The target is protein D2 isoform X1 from Bemisia tabaci, or possibly one domain of it: MHVLSPWFTCSFGQLTPDEKQKFAKFNIYPGITMLPPLNLLKVSYHYKNVETGNYLQTYEITDAPVFLQWPREIGAYYILFLLGPDIPTQDRPLYKYGQHWVIANIAGNRVDDADVLVEYAGLTHHYLKGPHRMVFLVFKQNYNFTMEFDLPRLTKNLSGNERLNFSIQNFVDTYYLGRPVAANFFQVYTY

The starting binder is a nanobody, numbered sequentially along its chain: DVQLVESGGGVVQPGGSLRLSCVASGYTSSIAAMGWYRQAPGKEREKVAHILRNGLTLYADSAKGRFTISRDESKNTVYLQMNSLRPEDTAAYYCRAVDYYTQPAYWGQGTLVTVSS

Computed backbone of the complex, before any changes:
């Protein structure tokens, strides 16, 4: 019997070839992340699932997802981002990245105790006509205890300008977050 | 517009110690973290240690147990105490300050540390 460590055989599955191709096609990796994610993040909104670049309607993303799943380690903590790179447009993204949701200190089995640094916001008026990628990233935090993140807390009621120009790379480098444990993405079209 | 001024580099024998200093000035209230990177000849720049505004410290594996990062908040100064220095610690050491927005990270000019055997 060789299997003494089921965590090595867990559903830390690699992305499928089709998923890897879509991450590359939409320039999620290496464009937005410098390292490839280990797993596909499972994300469901009330009306539709996120499926590596599919289109969701603005009304489908008004509220936060109802389901999120990634492989979690006992005792670990995670931080989740929803980012908008294509602000105001995909071809001239002068204000990348938009912070649409940031949840820190997510314990492996307890989501309701997590620390909401940036309250969820769907598509905002900063997005001009055209297609816009929306990218989920999950990182494992460096410590097996909660951390205090020095990021301004943003509420849903702000105008949204404070959500702009977020640097995911500076944040990842500062907190030694490394490789995303999971990612997924979708598109929204603004007319 | 944050300016970083480094000091404390020099030449030491193996097993010796150095203390690097980085003084931040200008619009420092926006700084979320400060830290040290190093670059040896022919190698990529690598993280050494960071200290966050809340005082939490993070270390690269190569620095753990030998290097200590600390801060004097009243002086906007970050220190790197380097003990038990080895020839492989020979590098240019750069101070970095960052907020979480898309302004470029702020870098010092670097200070050279040479550990001669």

The site combines a helical stretch of the target (N170, F171, D173, T174, Y175) with loop residues including Y143, E148, D150, L151, P152, F166 and Y176. All structures and outcomes here are predictions, and none was measured. Each variant is compared with the reference, the best design up to that point.

What happens when the binder's CDR3 takes the substitution Y100->R? The variant ranks better and becomes the reference. Y100 lay against the target's L151, F166, F171, T174 and Y175, with hydrogen bonds to Y175 and the S167 backbone. Arginine leaves that largely hydrophobic patch and forms a salt bridge with the target's D150, which binder A32 now also touches. Binder R96 loses its salt bridge to D173, and V98 its contact with N170. The new charge pairing may outweigh these losses.

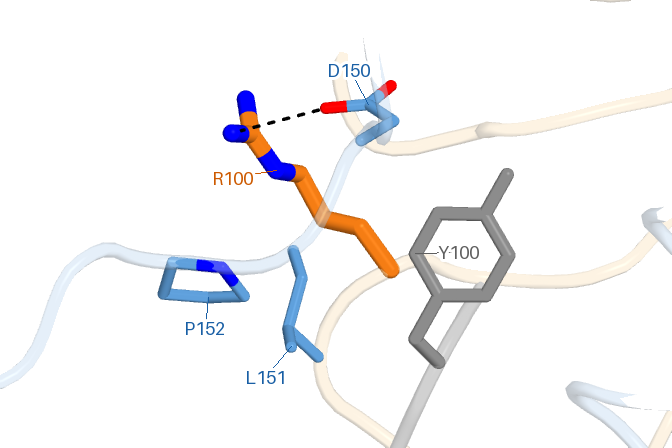
Y100->R near target D150, L151 and P152, with the old side chain gray, the new one orange and target residues blue. In every panel, a dashed line is a polar contact in that particular model; only those that persist from model to model count as bonds in the text.

How does R53->S in CDR2 fare? It ranks far worse. R53 rests against the target's D150 and pairs with its charge, whereas the serine variant has no reliable pose. A short, neutral side chain cannot make that salt bridge, which may explain the drop.

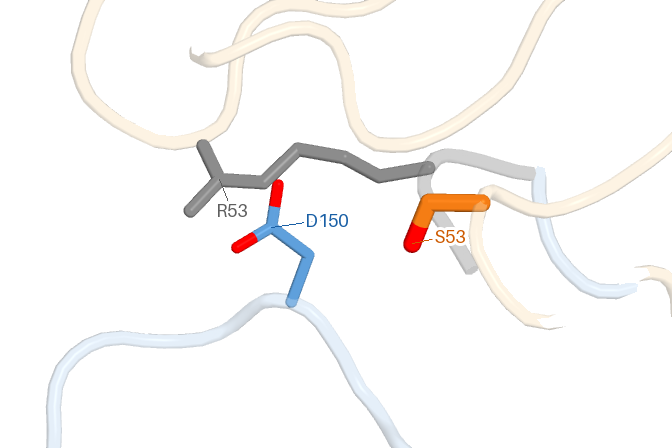
R53->S beside target D150.

What does T102->F do in CDR3? Predicted binding is improved, and the substitution joins R100 in the reference. Threonine had no stable contact with the target. Phenylalanine nestles against L151, F166, F171, T174 and Y175, and its backbone hydrogen-bonds to that of S167. This is the patch Y100 once occupied, so the gain plausibly comes from covering it with an aromatic ring again while keeping R100.

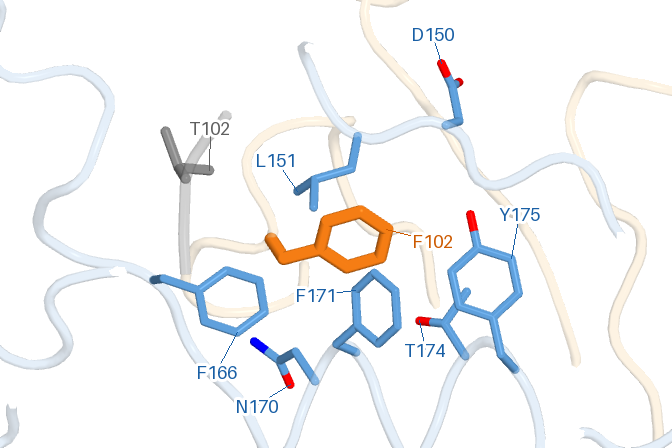
T102->F among target D150, L151, F166, N170, F171, T174 and Y175.

What is the effect of A105->L, also in CDR3? It is computed to be strongly unfavorable. Alanine only grazes the target's N170, and with leucine the binder cannot be placed with confidence. So slight a contact explains little, though a larger side chain may crowd its neighbors.

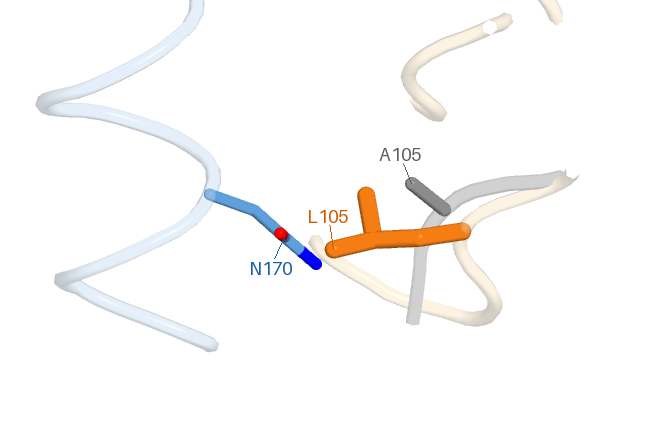
A105->L beside target N170.

How does R96->W in CDR3 compare with the reference? It ranks far worse. In the reference, R96 hydrogen-bonds to the target's T174 and to both the side chain and backbone of N170. Tryptophan yields no dependable pose, probably because its rigid ring cannot reproduce that network.

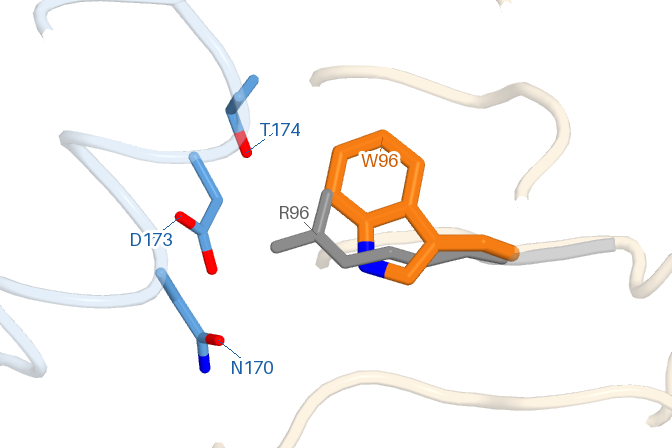
R96->W near target N170, D173 and T174.

And R96->K? The predicted effect is strongly negative, and the binding pose is again uncertain. Lysine keeps the positive charge but lacks arginine's flat guanidinium group, which donates hydrogen bonds in several directions. Charge alone therefore seems insufficient at N170 and T174.

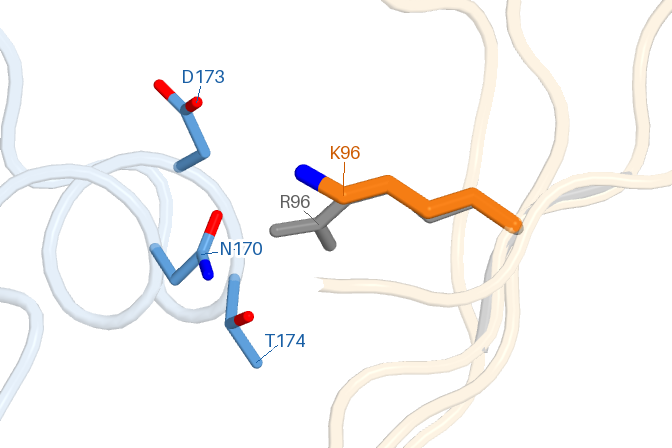
R96->K near target N170, D173 and T174.

What follows from V98->I in CDR3? The variant ranks far below the reference. Valine sits against the target's T174, while the isoleucine variant has no trustworthy pose. The chemistry is similar, so the space may be too tight for an extra carbon, though the contacts do not establish this.

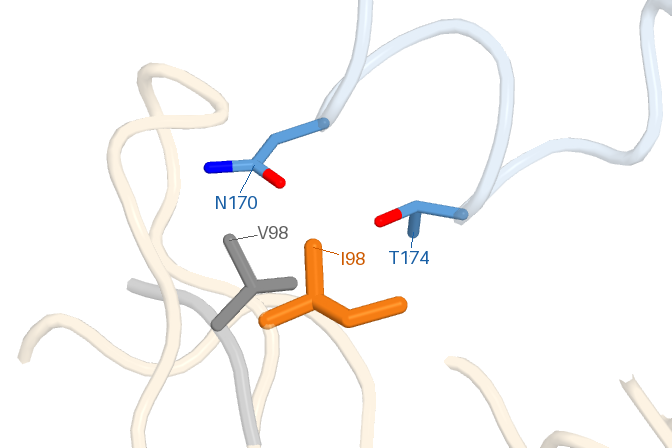
V98->I near target N170 and T174.

Where does R96->F rank? It ranks far worse, and no convincing complex emerges. Phenylalanine's side chain cannot hydrogen-bond to the target's N170 or T174 as arginine does, a likely reason for the loss.

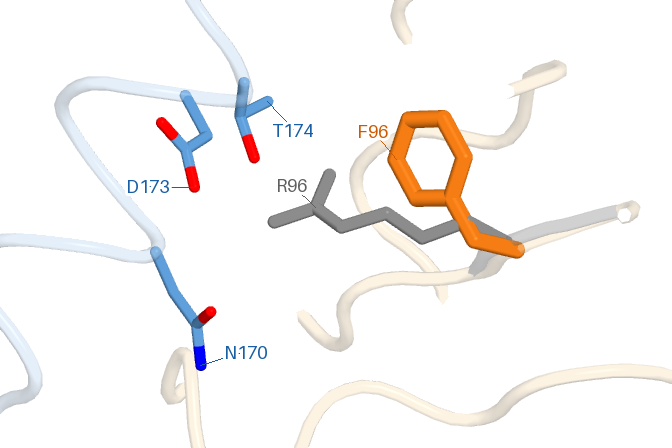
R96->F near target N170, D173 and T174.

What does R53->Y bring to CDR2? Predicted binding is sharply reduced. Arginine forms a salt bridge with the target's D150, and with tyrosine the pose is unresolved. Since large tyrosine and small serine fare alike, the missing positive charge is the simplest explanation.

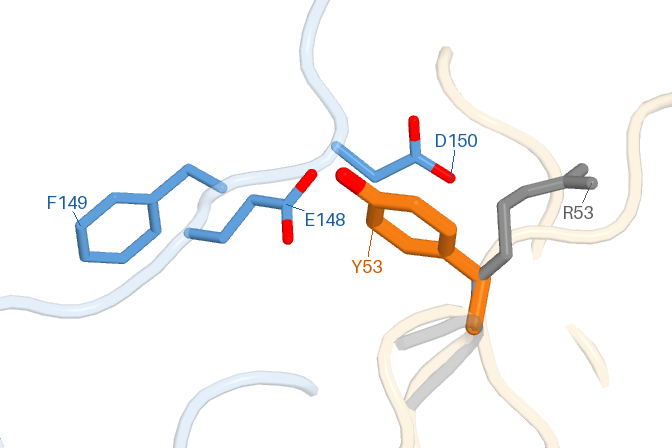
R53->Y near target E148, F149 and D150.

How does the binder respond to Y101->I in CDR3? Predicted binding is essentially unchanged, and the reference keeps tyrosine. Both side chains lean on the target's P152, although binder R100 loses its own contact with that proline in the variant. A nonpolar surface appears sufficient here, with or without a ring.

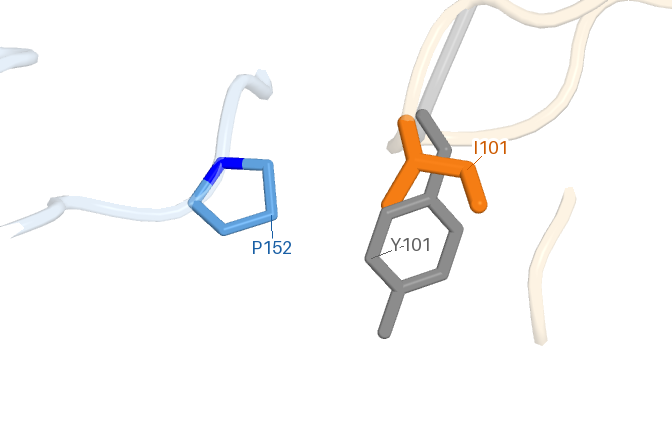
Y101->I beside target P152.

What about L52->K in CDR2? This substitution is computed to be highly unfavorable. Leucine lies against the target's Y175, whereas lysine leaves the binder without a credible pose. Placing a charge in a hydrophobic contact is probably costly.

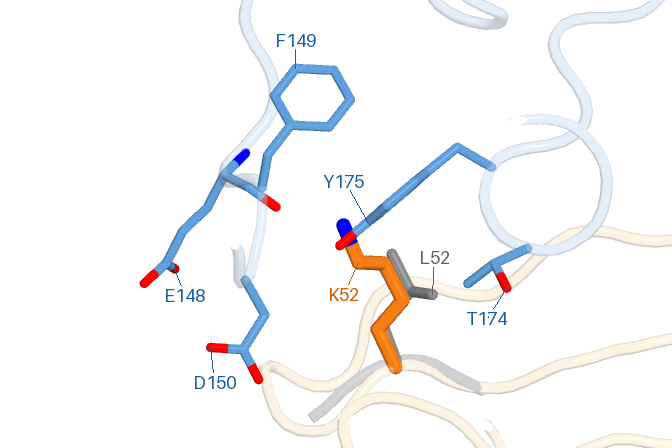
L52->K near target E148, F149, D150, T174 and Y175.

How does L56->F, in the same loop, turn out? The variant is predicted to bind more tightly and becomes the reference, now carrying R100, F102 and F56. Leucine reached only the target's Y143, while phenylalanine also meets F145 and M147. The broader ring presumably covers more of this aromatic and methionine surface.

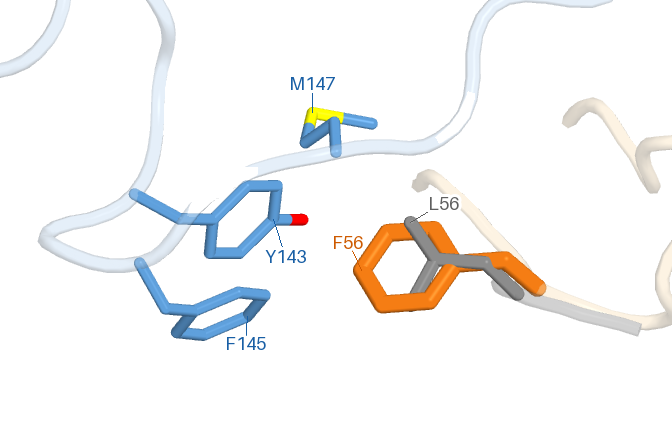
L56->F with target Y143, F145 and M147.

What results from A105->D in CDR3? It ranks far worse. Aspartate, like alanine, just brushes the target's N170, but binder R96 loses its hydrogen bonds to T174 and the N170 backbone. Together with the leucine result, this suggests that larger side chains here disturb their surroundings, and the negative charge may also draw R96 aside.

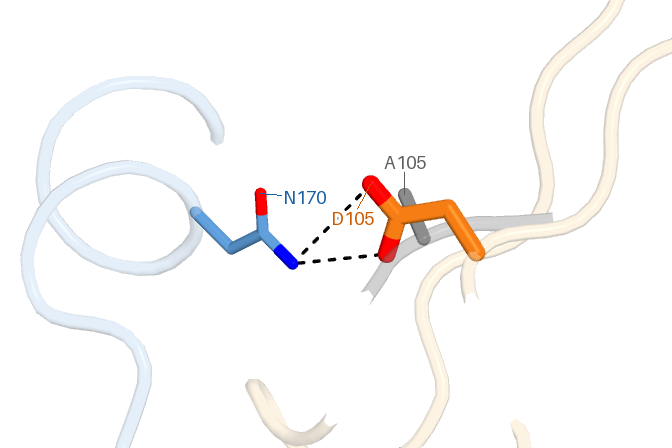
A105->D beside target N170.

How does L52->V in CDR2 compare? The variant is predicted to bind more weakly. Valine still touches the target's Y175, and binder N54 gains a contact with E148, so no lost contact accounts for the decline. The shorter side chain may fill the space less well, though it costs less than lysine did.

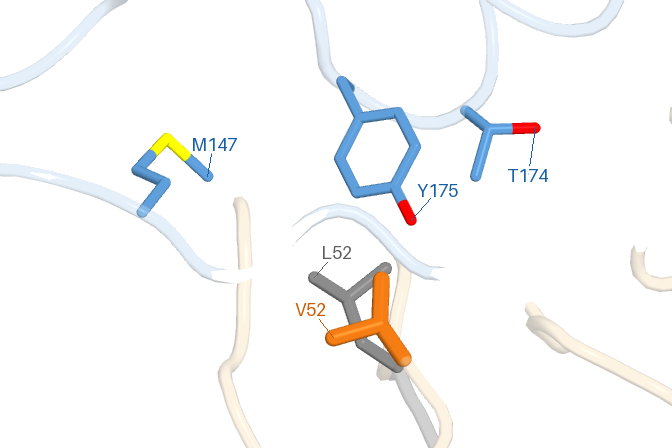
L52->V near target M147, T174 and Y175.

What happens with R96->Y in CDR3? The predicted effect is strongly negative. Arginine's hydrogen bonds to the target's N170 and T174 disappear, and tyrosine makes no lasting contact of its own. The binder shifts, and its A49 loses a backbone hydrogen bond to the target's Y176. R96 thus seems to help position the wider interface.

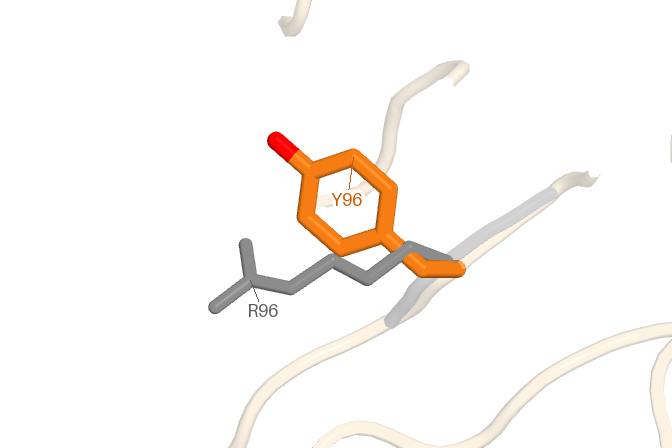
R96->Y, with the old binder laid onto the new pose.

How does R96->K fare with F56 now present? It ranks far worse, as it did before, with no reliable pose. The added packing in CDR2 apparently cannot make up for arginine's bonds to the target's N170 and T174.

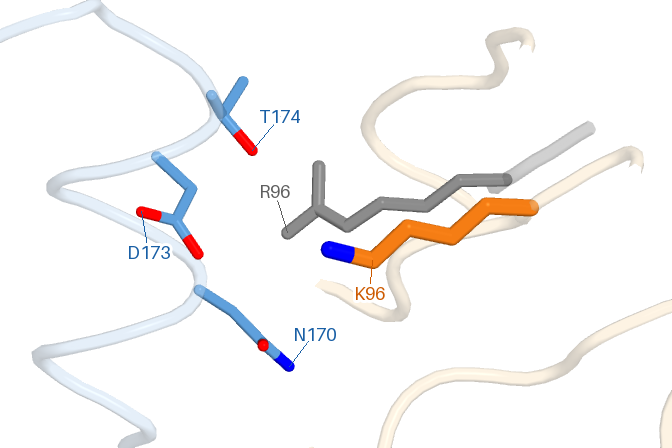
R96->K near target N170, D173 and T174.

The best design overall carries Y100->R, T102->F and L56->F. It ranks far better than the start, and its interface is predicted with confidence: DVQLVESGGGVVQPGGSLRLSCVASGYTSSIAAMGWYRQAPGKEREKVAHILRNGFTLYADSAKGRFTISRDESKNTVYLQMNSLRPEDTAAYYCRAVDRYFQPAYWGQGTLVTVSS

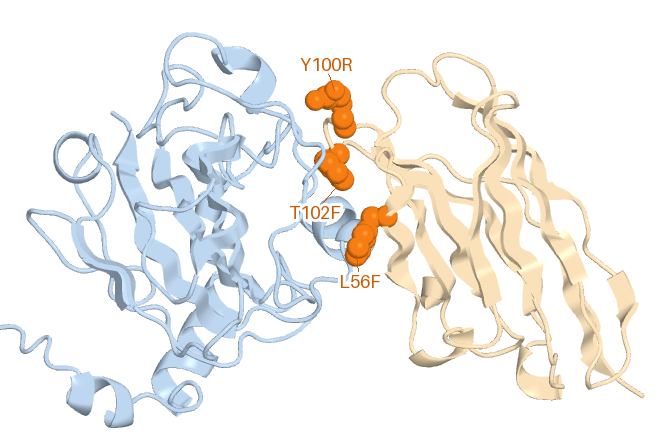
The whole final complex, with the target pale blue, the binder pale orange and side chains that differ from the start as orange spheres.

Against this target, the predictions favor aromatic rings on two hydrophobic patches: binder F102 on L151, F166, F171, T174 and Y175, and binder F56 on Y143, F145 and M147. They favor positive charge at the target's D150, supplied by arginines at binder positions 53 and 100. Position 96 calls for arginine specifically, hydrogen-bonded to the target's N170 and T174.

Among the binder's smaller nonpolar residues, the predictions prefer leucine at 52 against the target's Y175, valine at 98 against T174, and alanine at 105, while position 101 accepts tyrosine or isoleucine against P152. Binder K47, H50 and L58 also contact the target around D173, Y176 and Y143, but were never varied. The changes to avoid, by these predictions, are removing the charge at 53, putting lysine or an aromatic residue at 96, shortening or charging 52, and enlarging 98 or 105.